Biochemist: The target is a bacterial protein with a flavin reductase-like domain. Its sequence is: MTSFEENLKMSWGKIPTGVGVLTTLEKNGDVHGITINSFFSLSIKEPSIIVSISKTATSHELIIRNGKFGFSILNSNQKEYAEFFSLDNKESLPNNFELISIEEDIYVIKNSLVQFSCELSYMTSVFDHTLFAANITKVDSNDSSPLVWYRSDFSNF

The starting 77-residue minibinder is: SMTKRNYDLLYNAASPKQQKKLDKGLADYQAYVKKHGSRSGKKASPDIDSPDFDFDDFDDFLLENYFPDGNFLDDDQ

This is the structural model for those sequences.
Amino acid sequence: MTSFEENLKMSWGKIPTGVGVLTTLEKNGDVHGITINSFFSLSIKEPSIIVSISKTATSHELIIRNGKFGFSILNSNQKEYAEFFSLDNKESLPNNFELISIEEDIYVIKNSLVQFSCELSYMTSVFDHTLFAANITKVDSNDSSPLVWYRSDFSNF
Amino acid sequence: SMTKRNYDLLYNAASPKQQKKLDKGLADYQAYVKKHGSRSGKKASPDIDSPDFDFDDFDDFLLENYFPDGNFLDDDQ
Repeated sequence: MTSFEENLKMSWGKIPTGVGVLTTLEKNGDVHGITINSFFSLSIKEPSIIVSISKTATSHELIIRNGKFGFSILNSNQKEYAEFFSLDNKESLPNNFELISIEEDIYVIKNSLVQFSCELSYMTSVFDHTLFAANITKVDSNDSSPLVWYRSDFSNF
Repeated sequence: SMTKRNYDLLYNAASPKQQKKLDKGLADYQAYVKKHGSRSGKKASPDIDSPDFDFDDFDDFLLENYFPDGNFLDDDQ
């Protein structure tokens, strides 16, 4: 990593963000997930979310192939989920991880702060990423405290 | 499940090299369906623009015969 890239990473780390896990169903029925902080609300009246996904991530093709995905905004007790899904690997889900179906073929993380069911509406290639715009077809949330990404580390606020 | 829309999105995201593989796989699949019908024994059109084209069967065919790693959009770009 170049010194510019290190400074850029550190500079982005000065801005606290929420932590989300985007989940997709594989053909074999397994749920794949990717931890991101690159998401934001697009519109309330046209309920929608934007997510940014690297073209090299396993989730990239799965989002397009399925045309739908789950999105879980993590609570402060769910750092393990964030750490596990930040690894681009094929390890089996830990036995204590609980995923639930929020709609047909859409899974989210149980007891997360916010749970979205998402249907892909639009995508566009931008540099080495794709921006996916999705309609939010279901939402659940609770009153737990959010997991926060700050100074390139997970924090509790 | 695979749809024409999702297949078209995957195709357009693929590299020229991967698009050539998808084109070859489609031609082979269409030839098979024209001669034998669908691989599952259901009626299916070999025409990708027909509402009777079986995209799920086509996707399985591609993954089994042309994309053994399970991905159309591999990092070889």

Where is the site?

Structural biologist: It spans a target helix bearing Glu61, Ile64 and Arg65, a strand including Ser121 and Met123, and nearby loops. All structures and outcomes here are computed predictions, not assay measurements. Each mutant builds on the best design so far, the incumbent, and is compared with it.

Biochemist: Do the binder substitutions D56F and L73A strengthen or weaken predicted binding?

Structural biologist: They weaken it, leaving no reliable pose. Asp56 in helix 3 has no steady contact, but loop residue Leu73 packs against target Glu61 and hydrogen-bonds to it through the backbone. Alanine may be too small for that packing.

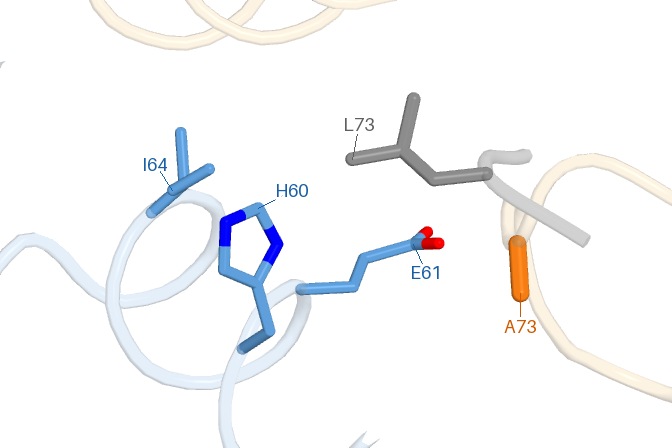
L73A on the earlier pose near target His60, Glu61 and Ile64, with the old side chain gray, the new orange and target residues blue. Only one of the repeated predictions is pictured each time, with dashes for its possible hydrogen bonds; only those that persist from model to model count as bonds in the text.

Biochemist: Which way do D59S and F72M shift affinity?

Structural biologist: Neither way; predicted affinity is about level, so the incumbent stays. In helix 3, position 59 trades salt bridges with target Lys27 and Arg65 for a hydrogen bond to Arg65. Loop position 72 loses its backbone bond to target Glu61. The pose shifts, and new backbone bonds from the binder's N-terminus may compensate.

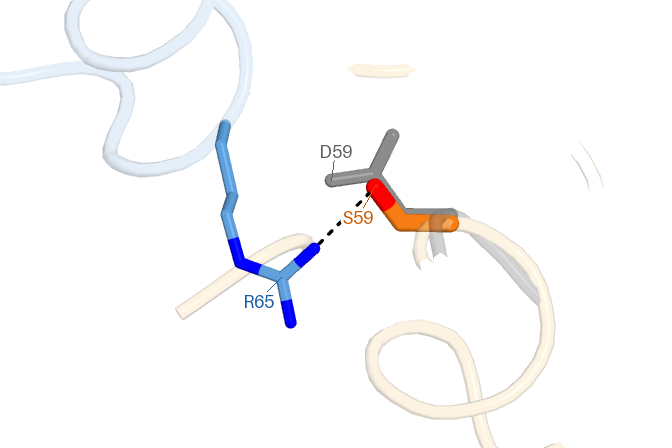
D59S near target Arg65, with the old binder laid onto the new pose.

Biochemist: Would D59R with D75F mature affinity?

Structural biologist: No, predicted affinity erodes sharply, and the placement becomes uncertain. Arginine puts a positive charge where Asp59 pairs with target Lys27 and Arg65, so repulsion is plausible. Loop residue Asp75 only grazes target Thr56.

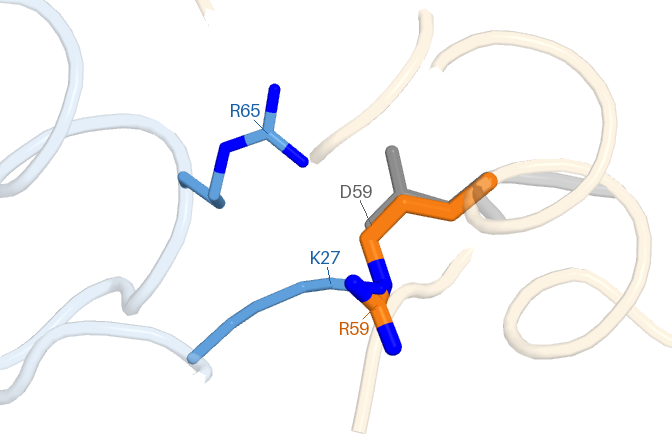
D59R on the earlier pose, near target Lys27 and Arg65.

Biochemist: What are N71H and D75S likely to do to binding?

Structural biologist: Enhance it, the prediction says, making this the incumbent. Loop position 71 brushes target Glu61 before and after, while the smaller, neutral Ser75 now packs against target Thr56. That closer fit may help, though the substitutions are not separated.

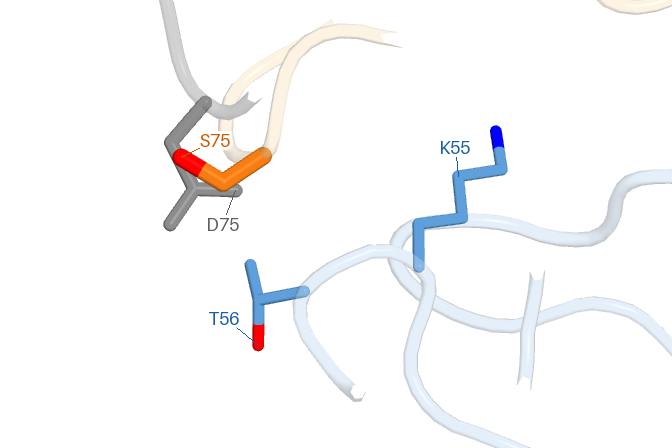
D75S near target Lys55 and Thr56.

Biochemist: What's the verdict on F72H and L73F?

Structural biologist: Unfavorable: much weaker predicted binding, with no dependable pose. Both original residues make backbone bonds to target Glu61. The new side chains could unsettle the loop that presents those bonds.

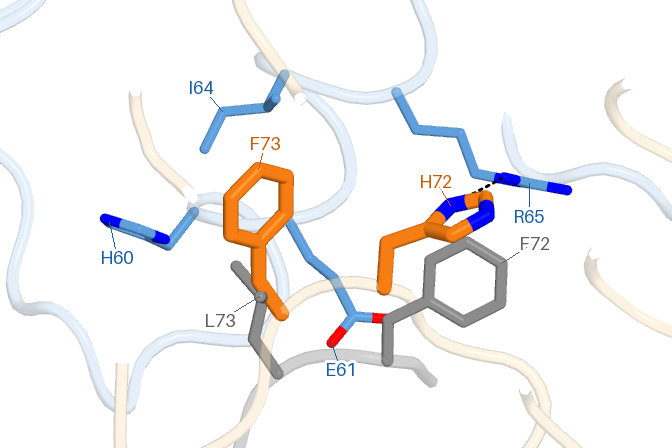
L73F and F72H near target His60, Glu61, Ile64 and Arg65.

Biochemist: Do Q18H and D52T strengthen or weaken binding?

Structural biologist: They are predicted to strengthen it, and both carry forward. Neither position, 18 in helix 2 or 52 in a loop, steadily touches the target before or after, so contacts don't explain the gain.

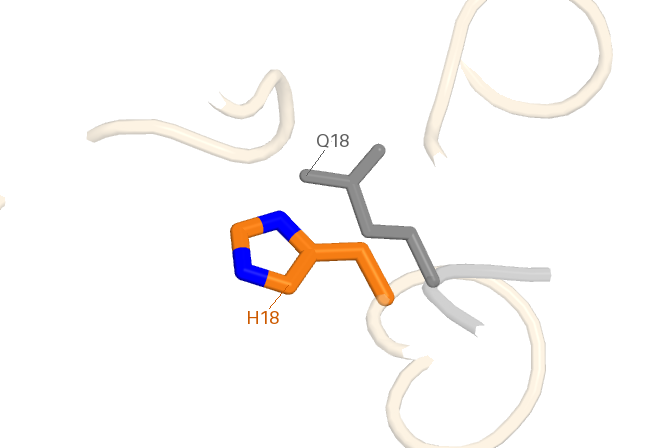
Q18H, with no target residue close enough to draw.

Biochemist: Where do L9M and L73Q send affinity?

Structural biologist: Steeply downward in the model. Met9 in helix 1 packs on target Met123, as leucine does. Gln73 keeps the backbone bond to target Glu61 and adds a bond to target Lys55's backbone, but gives up leucine's packing. The pose shifts, and binder Arg5 loses its bond to target Ser121. The new polar contact apparently cannot repay those losses.

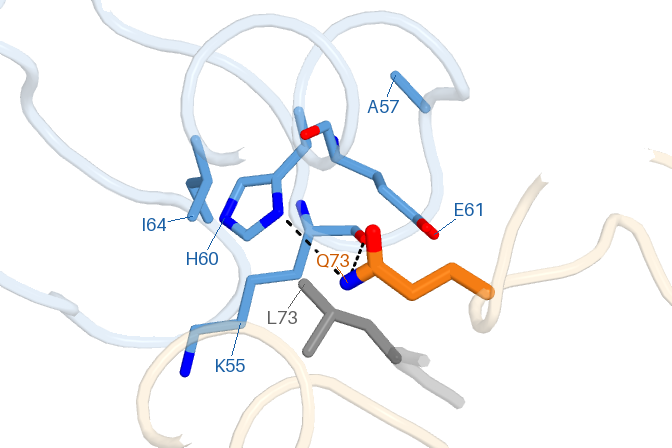
L73Q near target Lys55, His60, Glu61 and Ile64.

Biochemist: Are L10D, A13G, F72Y and L73F affinity-maturing?

Structural biologist: No, predicted affinity falls a long way, without a trustworthy pose. Leu10 in helix 1 rests against target Glu61, Ile64 and Arg65, and aspartate puts charge into that packing. Glycine at 13 may loosen the helix, and both loop residues bonded to target Glu61 change too.

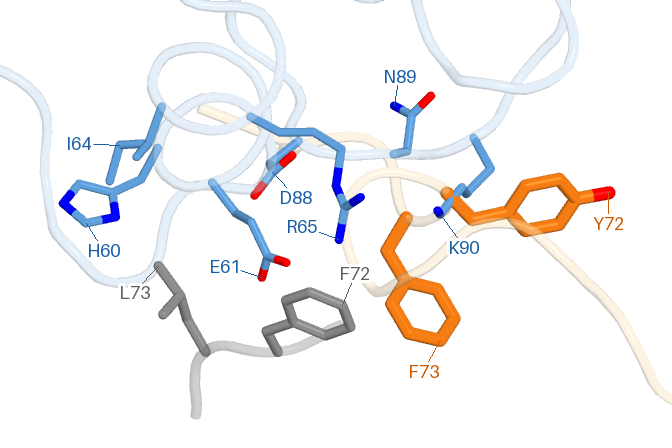
L73F and F72Y on the earlier pose, near target His60, Glu61, Ile64 and Arg65.

Biochemist: What should L9F and F72E do?

Structural biologist: Greatly diminish predicted binding; no convincing pose emerges. Phenylalanine may fit poorly where Leu9 meets target Met123, and Glu72 could repel its neighbor, target Glu61.

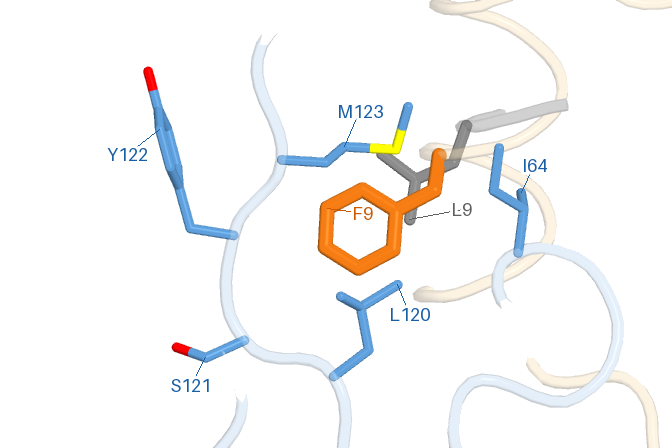
L9F near target Ile64, Leu120, Ser121 and Met123.

Biochemist: And the verdict on R5Y, D59Q, F72W and L73K?

Structural biologist: Strongly unfavorable for predicted binding, with the pose unresolved. The mutant removes Arg5, the helix 1 residue bonded to target Ser121's backbone, neutralizes Asp59 and alters the loop beside target Glu61. Blame cannot be divided among them.

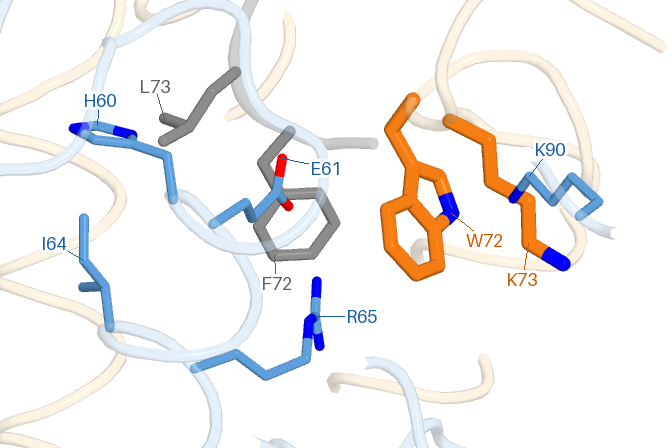
F72W and L73K on the earlier pose, near target His60, Glu61, Ile64 and Arg65.

Biochemist: Stronger or weaker with R5D, L10I, D59S and F72W?

Structural biologist: Predicted to be far weaker, with no settled placement. D59S is tolerated alongside F72M, so suspicion falls more on the others. Asp5 cannot donate arginine's side-chain hydrogen bond, and beta-branched Ile10 may pack differently against target Ile64.

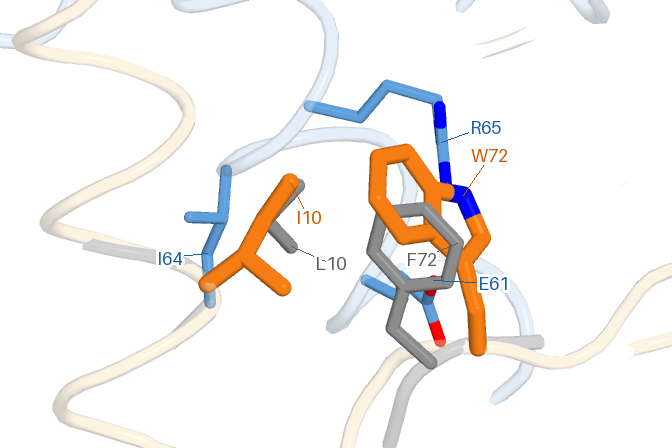
L10I and F72W on the earlier pose, near target Glu61, Ile64 and Arg65.

Biochemist: In which direction do M2D, R5M, D59W and L73R move affinity?

Structural biologist: Far downward, by prediction, and the pose is unreliable. Charges replace Met2 and Leu73, which pack against target Arg65 and Glu61 respectively. Meanwhile Arg5 and Asp59, both making polar contacts, turn hydrophobic. Any of these could hurt.

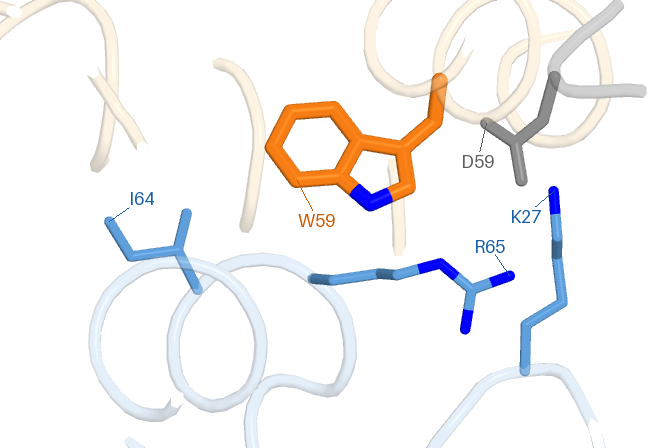
D59W near target Lys27, Ile64 and Arg65.

Biochemist: Would N6L and L10M count as maturation?

Structural biologist: No, modelled affinity erodes badly, leaving no credible pose. Asn6 in helix 1 lies lightly against target residues 64 to 67, where leucine could offer no side-chain hydrogen bond. Flexible methionine may also fill Leu10's place on the target helix less well.

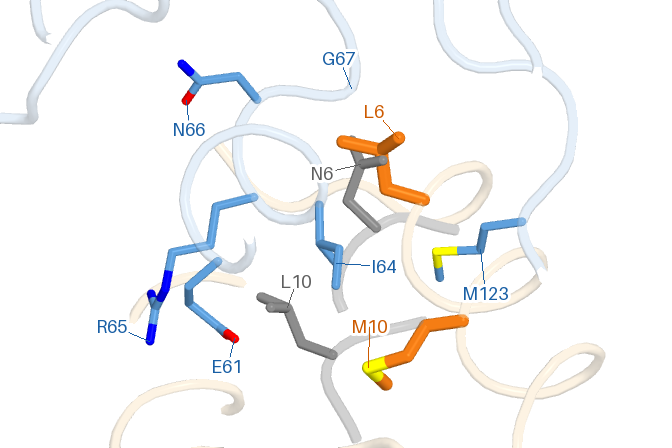
N6L and L10M near target Glu61, Ile64, Arg65 and Asn66.

Biochemist: What's the likely effect of R5H, D59F, F72Y and L73Y?

Structural biologist: Diminished binding in the prediction. In a shifted pose, Tyr72 packs on target Glu61 and Ile64, and Tyr73 on target Lys55 and His60. But His5 loses the bond to target Ser121, Phe59 loses both salt bridges, and Tyr73 loses the backbone bond to target Glu61. The aromatic packing seems insufficient compensation.

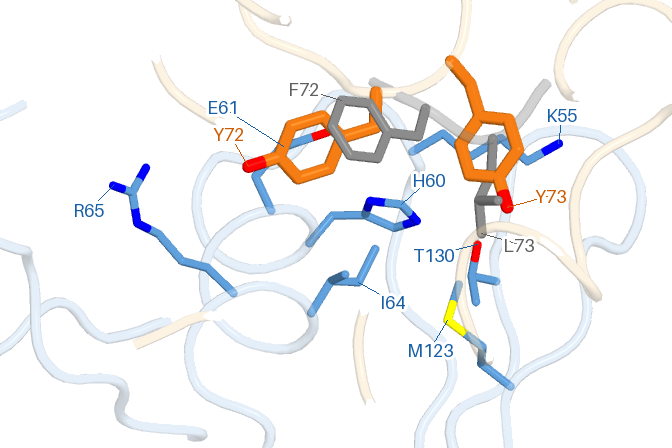
L73Y and F72Y near target Lys55, His60, Glu61 and Ile64, with the old binder laid onto the new pose.

Biochemist: What's the verdict on D59L, L63I, H71N and S75D?

Structural biologist: Favorable: stronger predicted binding and a new incumbent, with 71 and 75 back to their starting residues, making little or no contact. Leu59 gives up the salt bridges to pack against target Arg65, whose long side chain offers nonpolar surface. Position 63 in helix 3 moves from target Lys27 to Glu61. The pose shifts, and binder Ser1 and Met2 gain backbone bonds to target Asn66 and Arg65. The benefit may come from this whole rearrangement.

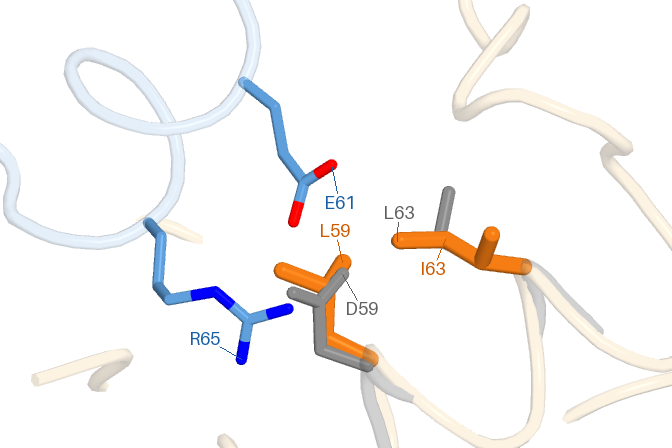
D59L and L63I near target Glu61 and Arg65, with the old binder laid onto the new pose.

Biochemist: Do N6L, L10V, I63H and D74Y strengthen or weaken binding?

Structural biologist: They are predicted to weaken it greatly. Leu6 packs on target Gly67 but forfeits Asn6's bonds to the backbone of target Arg65 and Asn66. His63 only skims target Glu61, and binder Ser1 loses its bond. Added packing, from Val10 on target Met123 and loop residue Tyr74 on target Lys55 and Thr56, apparently cannot make up for that.

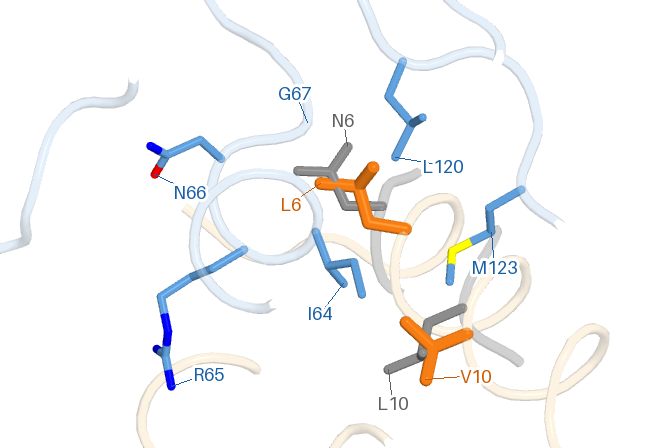
N6L and L10V near target Ile64, Arg65, Asn66, Gly67 and Met123.

Biochemist: Which way does affinity go with D47S and I63M?

Structural biologist: Downward, as predicted. Loop position 47 has no steady contact either way, and Met63 still packs on target Glu61. Binder Leu73 gains packing and Asp74 a salt bridge, but Leu73 loses its backbone bonds to target Lys55 and Ser125, which may matter more.

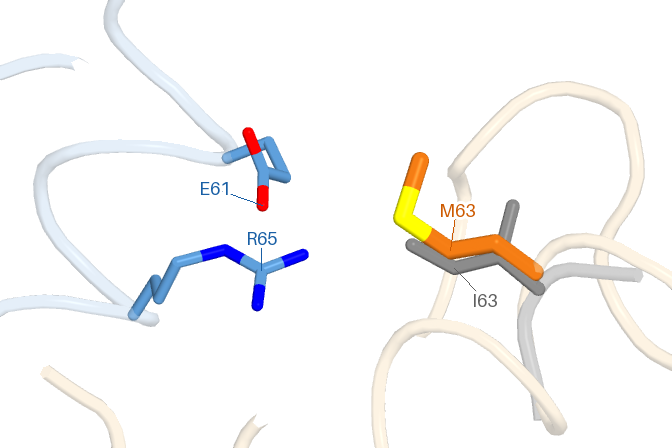
I63M near target Glu61 and Arg65.

Biochemist: Which design is best overall?

Structural biologist: The one carrying Q18H, D52T, D59L and L63I. Its predicted binding is far better than the start's, with a confidently modelled interface. Its sequence is: SMTKRNYDLLYNAASPKHQKKLDKGLADYQAYVKKHGSRSGKKASPDIDSPTFDFDDFLDFLIENYFPDGNFLDDDQ

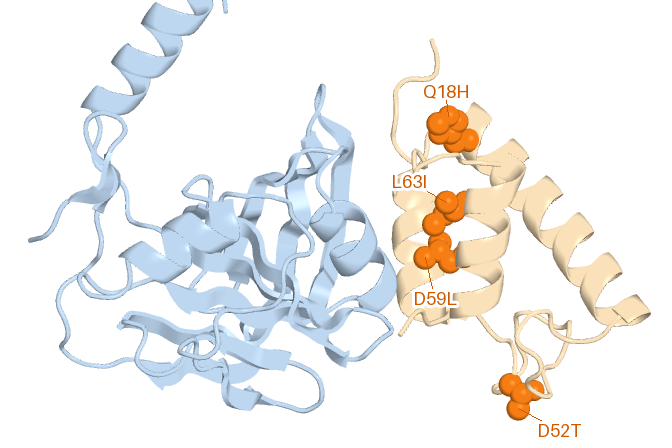
The final complex, with the target pale blue, the binder pale orange and side chains differing from the start as orange spheres.

Biochemist: What does this target want from a binder?

Structural biologist: The predictions favor hydrogen bonds to its exposed backbone, backed by aliphatic packing. Binder Asn6 bonds to target Arg65 and Asn66, helped by the backbone of Ser1 and Met2, while Arg5 bonds to target Leu120. Binder Met2 and Leu10 cover target Ile64, and Leu9 and Ala13 lie against the target strand.

In helix 3, the favored arrangement sets Leu59 against target Arg65 and Ile63 against target Glu61. Binder Asp56 and Asp60 supply salt bridges to target Arg65, with Asp60 also reaching target Lys27. Binder Leu73 ties the loop to target Lys55 and Ser125 through its backbone.

The predictions argue against positive charge at 59 and against replacing Arg5, Asn6, Leu9, Leu10 or Leu73. Every mutant altering one of those five fares worse, though each carries other substitutions too, so no single position's role is proven.